The target is glutaredoxin, with the sequence: MDTQQRIKQIVDENQVVLFMKGNAQFPMCGFSGRAVQVLKACGVDQFKTVNVLEDDEIRQGIKEFSNWPTIPQLYVKGEFVGGSDIMMEMYQSGELQQLFAAA

The starting nanobody, numbered sequentially along its chain, is: QVQLQESGGGLVQAGGSLRLSCAASGSISSMLRITWYRQAPGKQREWVATMLGSGEAYYASSVEGRFTLSRDNAKNTVYLQMNSLKPEDTAVYYCNLRDRPGSYWGQGTQVTVSS

Structure prediction before any mutation:
């Protein structure tokens, strides 16, 4: 299974996926840590994390998959939502909370 | 550089309908999202509805079931159909387009709902 197919399977099989540096307990950069904090603040207690530091094919592949150059990346119901800055913007407006309520 | 223009606002009686348009000067087929906000006098700007690049839409609880987003990629336009309007919906409505690098705002269109 090629890298793009692997990524598609991950995002399709899980309602909420965060591609990040580190994991939810031990984020390895500030942007990934902020993304985890935002999800928890939205009441999302269970989400799939994918630590891109453990898989260089996924790390490069996820940037191609979303056409987005940075980590972290949030996916909800298979759709790319944004990175850390977009997640914070959506959280501050209430938009992200409603996205999760409708999911 | 993308320019947005809202239109379709006006005066309508409670229970009535309006359709707002957000027309973009460039293609919206690769957009990340288009979002409608509204702002009533003396109040903070309020999120109303969002359409993601896929076409999936979601709504603030205050408008869910009454407002519907749609998109025409050939016209580079997103529509907000507003039904069962209430006086509380009175505001200036703004659209915001987010593509990968940029965030763009329209000038707003006034919606006034009389009782």

All structures and binding effects described here come from computation rather than measurement.

The first step applies Leu32→Asp + Arg100→Pro to the binder. Leu32, in CDR1, rests against the target's Phe80, while Arg100, in CDR3, lies against target Trp68 and hydrogen-bonds to the backbone of Ser66 and Asn67. The predictions flag a large loss of affinity. No reliable binding arrangement emerges. Aspartate is a poor partner for an aromatic ring and proline cannot donate hydrogen bonds, so either change could be responsible.

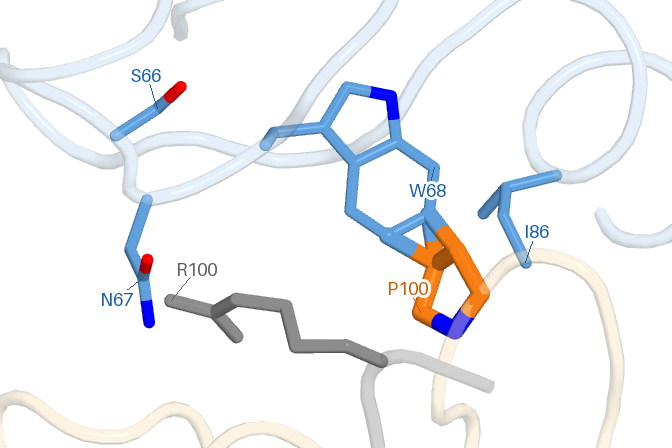
Arg100→Pro near target Ser66, Asn67, Trp68 and Ile86, with the old side chain gray, the new one orange and target residues blue. The close-ups each come from a single predicted structure, whose polar contacts are dashed; only those that persist from model to model count as bonds in the text.

The second step is Ser54→Asp in CDR2, where the serine hydrogen-bonds to the target's Glu79 through both backbone and side chain. Predicted affinity is lower than that of the starting design. The variant cannot be placed on the target with confidence, plausibly because a hydroxyl donor has given way to a carboxylate that repels Glu79.

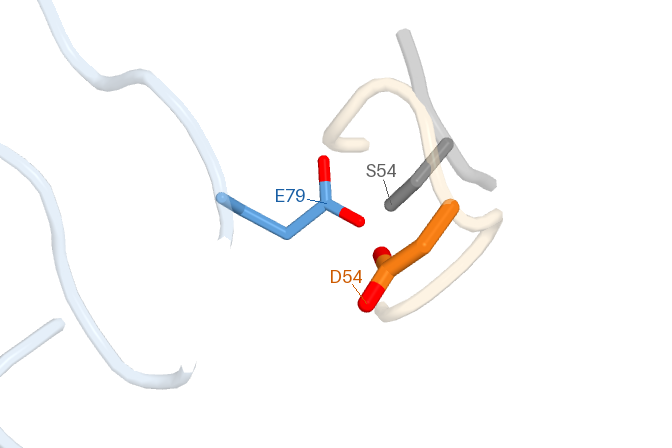
Ser54→Asp beside target Glu79.

Next comes Leu32→Val + Arg98→Tyr. Leu32 contacts the target's Phe80, and Arg98, in CDR3, lies along target Ile86 and forms a salt bridge with Glu89. The modelled grip on the target loosens. Again the complex is uncertain. Valine has less reach than leucine and tyrosine lacks arginine's charge, but their effects cannot be separated.

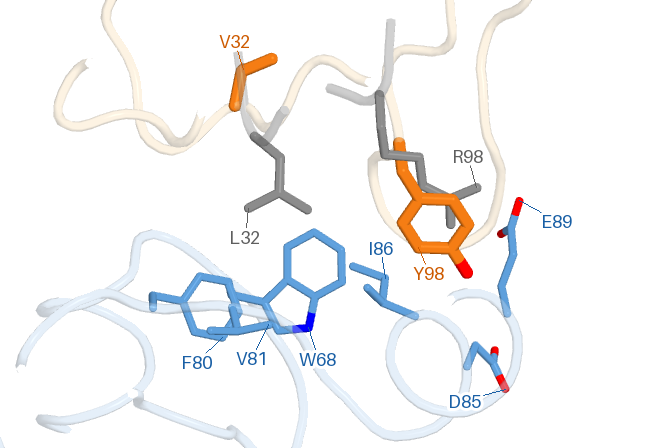
Leu32→Val + Arg98→Tyr among target Trp68, Phe80, Ile86 and Glu89.

Arg33→Phe replaces a CDR1 residue that bridges to the target's Glu89 and Glu95 and leans on Met90. All told, the variant is predicted to bind much more weakly. It has no dependable placement. A phenyl ring might suit the methionine, but it would probably leave both glutamates without this positive partner.

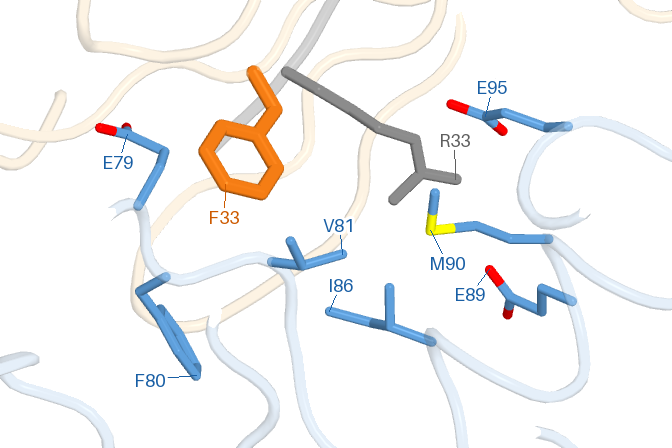
Arg33→Phe near target Glu89, Met90 and Glu95.

The fifth step combines Ser30→Gly + Tyr58→Ile. Ser30, in CDR1, has no persistent contact with the target. Tyr58, in CDR2, hydrogen-bonds to target Glu95 and sits against both that residue and Leu99. The computed result is a large improvement on the starting design. Gly30 stays clear of the target, and Ile58 retains both packing contacts without the hydrogen bond, while the binder's Thr50 stops packing against Glu95. A compact hydrophobic side chain may fit this helical surface better, although this step alone cannot assign the credit. Both changes are carried forward, and the variant becomes the best design so far.

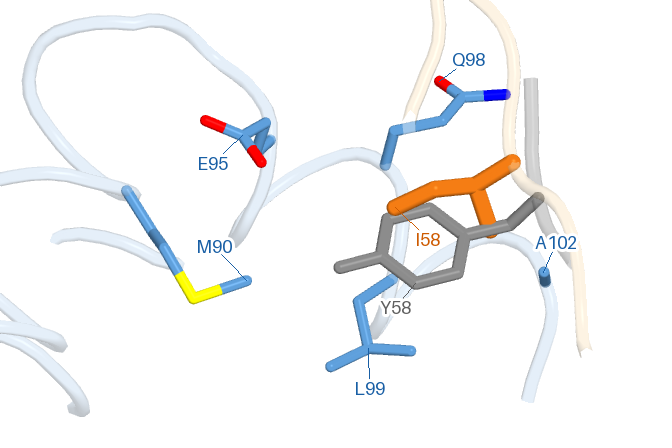
Tyr58→Ile beside target Glu95, Gln98 and Leu99.

Arg98→Ile is then made on its own, at the residue that touches the target's Ile86 and pairs with Glu89. For this variant, predicted binding is far lower. Isoleucine preserves the contact with Ile86 but loses the salt bridge. Elsewhere in the binder, Arg33 parts from target Met90 and Thr50 regains its packing on Glu95. Hydrophobic contact evidently does not replace the charge, in keeping with the earlier variant carrying tyrosine here.

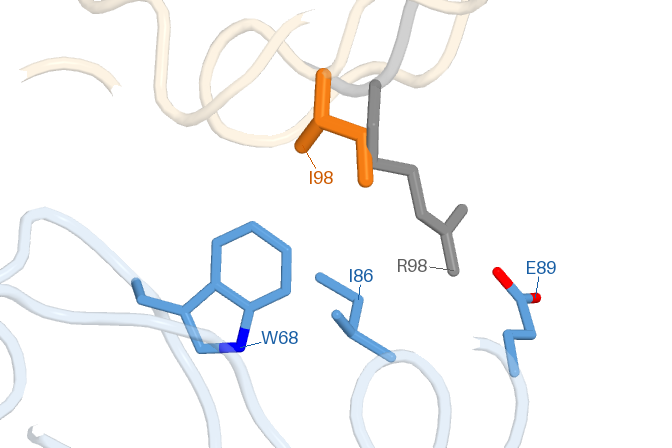
Arg98→Ile near target Trp68, Ile86 and Glu89.

Asp99→Thr alters a CDR3 residue that makes no lasting contact with the target. The predictions point to a gain in affinity. Threonine makes no such contact either, but its neighbours adjust: the binder's Leu32 reaches target Trp68, Thr50 packs against Glu95, and Arg100 trades its hydrogen bond to the Ser66 backbone for one to Asn67. The effect is presumably indirect, through loop shape or the removal of negative charge near an acidic surface. Thr99 is retained.

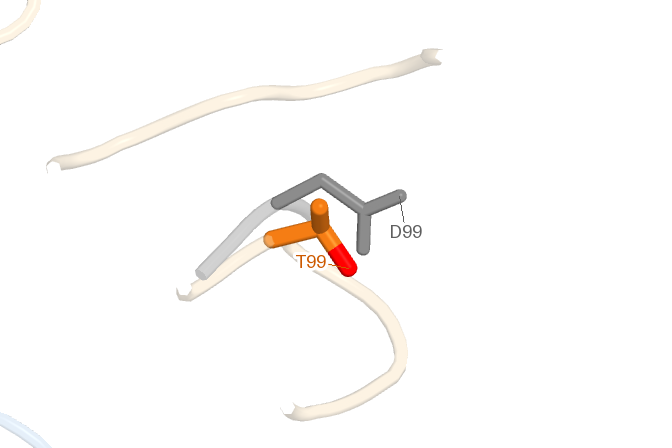
Asp99→Thr, with no target residue near enough to be drawn.

The eighth step, Glu56→Ala, concerns a CDR2 residue that forms a salt bridge with the target's Lys77 but also lies near the like-charged Glu79. Predicted affinity is similar to that of the best design so far. Alanine only grazes Glu79, so an attraction and a repulsion disappear together and may roughly cancel. The design keeps Glu56.

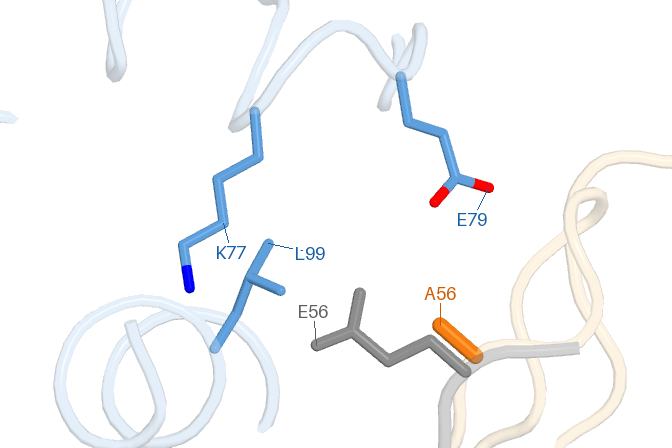
Glu56→Ala near target Lys77, Glu79 and Leu99.

Ala57→Thr changes the adjacent CDR2 residue, which has no regular contact with the target. The modelled grip tightens. Thr57 also stays off the target. The binder's Arg100 recovers its hydrogen bond to the Ser66 backbone and gives up the one to Asn67, while Tyr59 loses a backbone hydrogen bond to target Gln98. These shifts do not readily explain the gain. Thr57 joins Gly30, Ile58 and Thr99 in the best design so far.

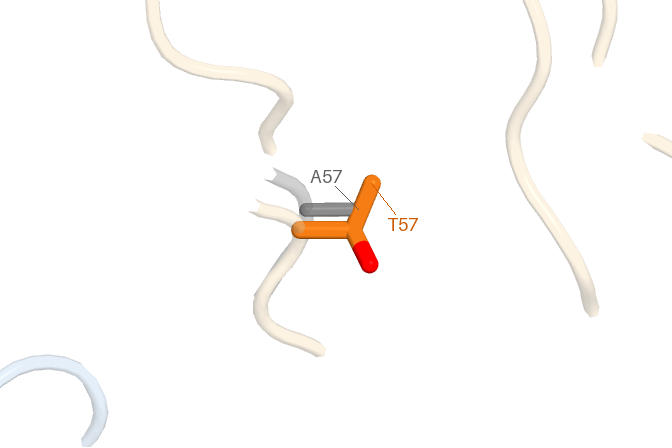
Ala57→Thr, with no target residue within drawing distance.

The following step pairs Ser54→Thr + Ile58→Thr. Ser54 supplies hydrogen bonds to the target's Glu79, and Ile58 now nestles against target Glu95, Gln98 and Leu99. Taken together, the changes are expected to weaken binding greatly. No trustworthy model of the complex results. An added methyl group could crowd position 54, and a smaller, polar residue at 58 could cover Leu99 poorly, but neither is tested alone.

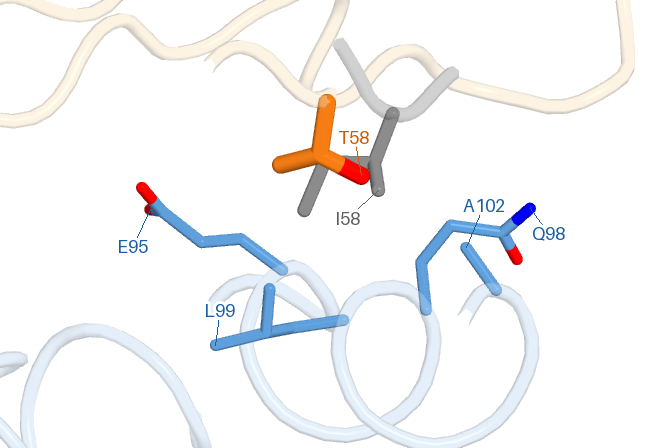
Ile58→Thr near target Glu95, Gln98, Leu99 and Ala102.

Ile58→Tyr restores the original residue at the position facing the target's Glu95, Gln98 and Leu99, with Gly30 left in place. The prediction is a large regression from the best design so far. Tyrosine touches the same residues, but the binder's Leu52 loses contact with target Leu99, perhaps because the bulkier ring disturbs the local fit. This isolates the preference for isoleucine and suggests that it contributed substantially to the gain in the fifth step.

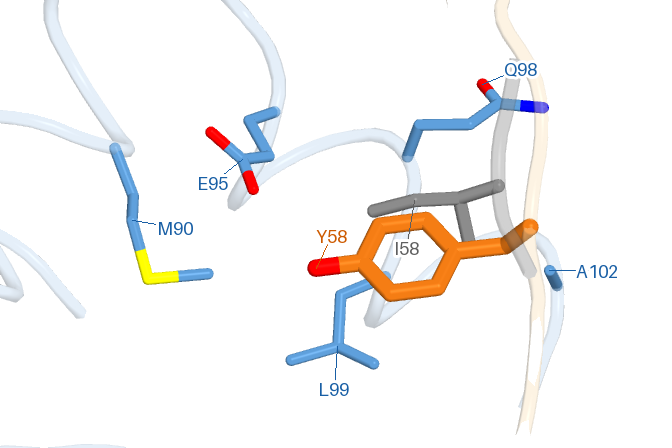
Ile58→Tyr beside target Glu95, Gln98 and Leu99.

Arg100→Tyr replaces a side chain that hydrogen-bonds to the backbone of the target's Ser66 and lies across Asn67 and Trp68. For this change, computed binding is lower. Tyrosine meets Trp68 and Pro69 but makes no bond to Ser66. The binder's Leu32, Ser54 and Tyr59 gain contacts with target Ile86, Glu79 and Gln98 respectively, while Leu52 leaves Leu99 and Ile58 leaves Gln98. Aromatic packing seems not to make up for arginine's long reach to the target backbone.

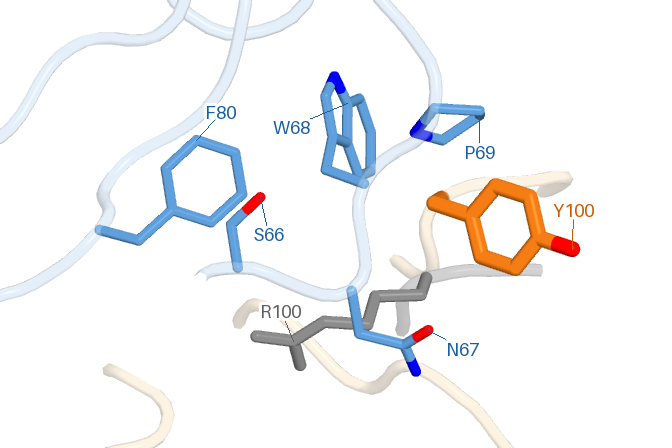
Arg100→Tyr near target Ser66, Asn67, Trp68 and Pro69.

Leu52→His acts on a CDR2 residue that rests against the target's Glu79 and Leu99. The predictions signal a large drop in affinity. Histidine holds no stable contact, and the binder also loses the Arg33 salt bridge to Glu89, the Thr35 hydrogen bond to Glu95 and the Gly53 backbone bond to Glu79. New contacts from Leu32 to target Ile86 and from Tyr59 to Gln98 do not compensate. The leucine probably helps seat the surrounding polar interactions in a way that a flat, polar ring cannot.

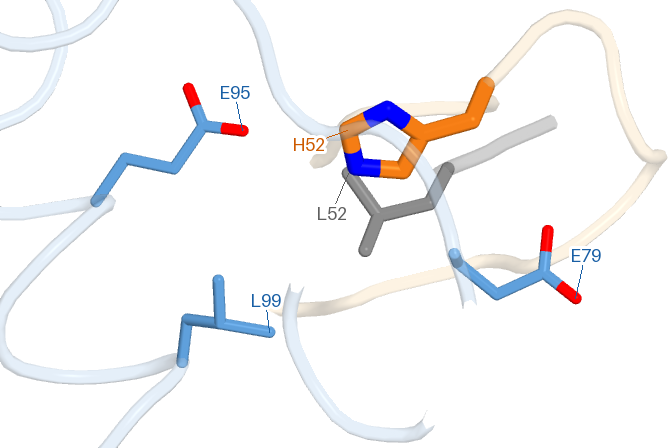
Leu52→His near target Glu79, Glu95 and Leu99.

Ile58→Glu returns to the residue lying against the target's Glu95, Gln98 and Leu99. Predicted affinity is far below that of the best design so far. The binder's position on the target becomes uncertain. A carboxylate here would face both the like charge of Glu95 and the nonpolar Leu99, which probably accounts for the loss.

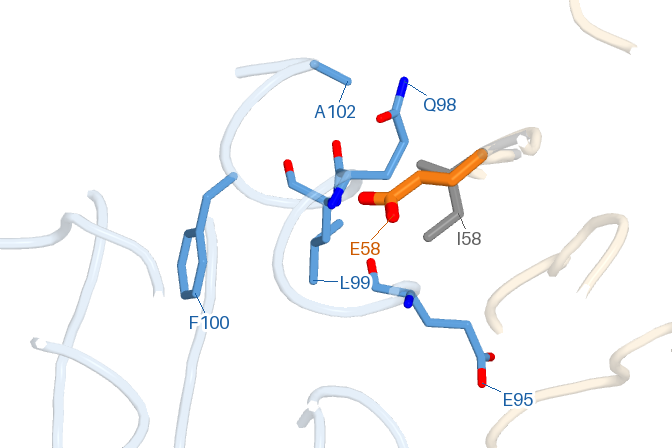
Ile58→Glu, laid onto the earlier design's pose, near target Glu95, Gln98 and Leu99.

Arg100→His revisits the residue that engages the target's Ser66, Asn67 and Trp68. The modelled grip slackens. Of these partners, histidine keeps only Trp68, while the binder's Leu32 gains target Ile86 and Leu52 loses Leu99. As with tyrosine, the ring preserves the tryptophan contact but not the bond to the Ser66 backbone, suggesting that arginine's length and hydrogen-bond donors matter.

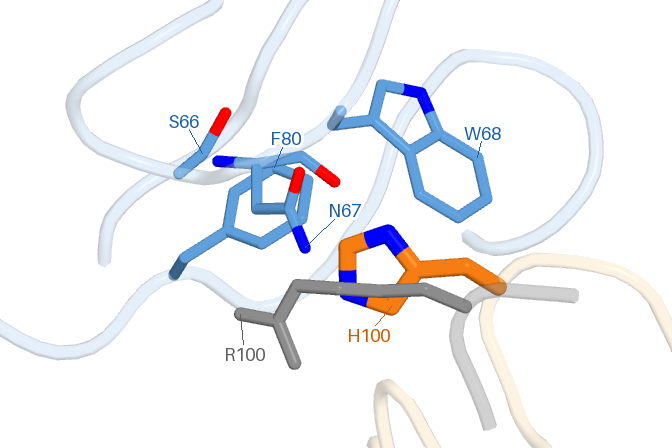
Arg100→His near target Ser66, Asn67 and Trp68.

Glu56→Leu replaces the glutamate that pairs with the target's Lys77 and sits close to Glu79. Overall, the variant is predicted to bind much more weakly. Leucine merely brushes target Leu99. Because alanine is tolerated, the missing salt bridge cannot by itself explain the result. Hydrophobic bulk may sit badly among these charged residues, though the contacts do not establish this.

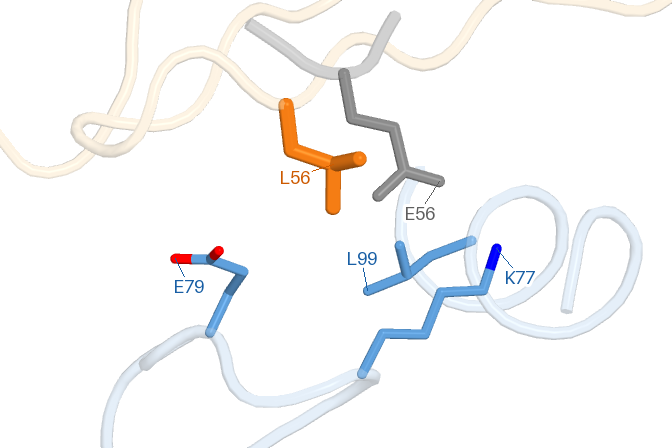
Glu56→Leu near target Lys77, Glu79 and Leu99.

The best design overall carries Ser30→Gly + Ala57→Thr + Tyr58→Ile + Asp99→Thr. It has a confidently modelled interface and is predicted to bind far better than the starting nanobody.

Its sequence is: QVQLQESGGGLVQAGGSLRLSCAASGSISGMLRITWYRQAPGKQREWVATMLGSGETIYASSVEGRFTLSRDNAKNTVYLQMNSLKPEDTAVYYCNLRTRPGSYWGQGTQVTVSS

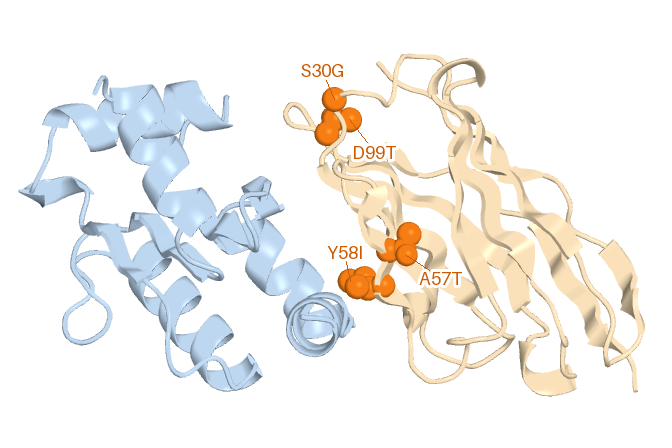
The final complex, with the target pale blue, the binder pale orange and side chains that differ from the start shown as orange spheres.

Against this target, the predictions favor positive charge and hydrogen-bond donors facing the glutamates. The binder's Arg33 pairs with target Glu89 and Glu95, Arg98 pairs with Glu89, and the small Ser54 bonds to Glu79. Arginine is also preferred at binder position 100, where it spans Trp68 and reaches the Ser66 backbone. Around the target's Leu99, the favored side chains are branched and aliphatic, namely Leu52 and Ile58. The binder's Leu32 covers target Trp68 and Phe80, although it is never changed alone, and Thr35, Trp47 and Thr50 engage the region around Glu95 without being varied. Away from direct contact, threonine is favored at binder positions 57 and 99, while position 56 accepts glutamate or alanine. The predictions argue against exchanging these arginines for rings or hydrophobic residues, placing acids at binder positions 54 or 58, and introducing histidine at 52, leucine at 56 or tyrosine at 58.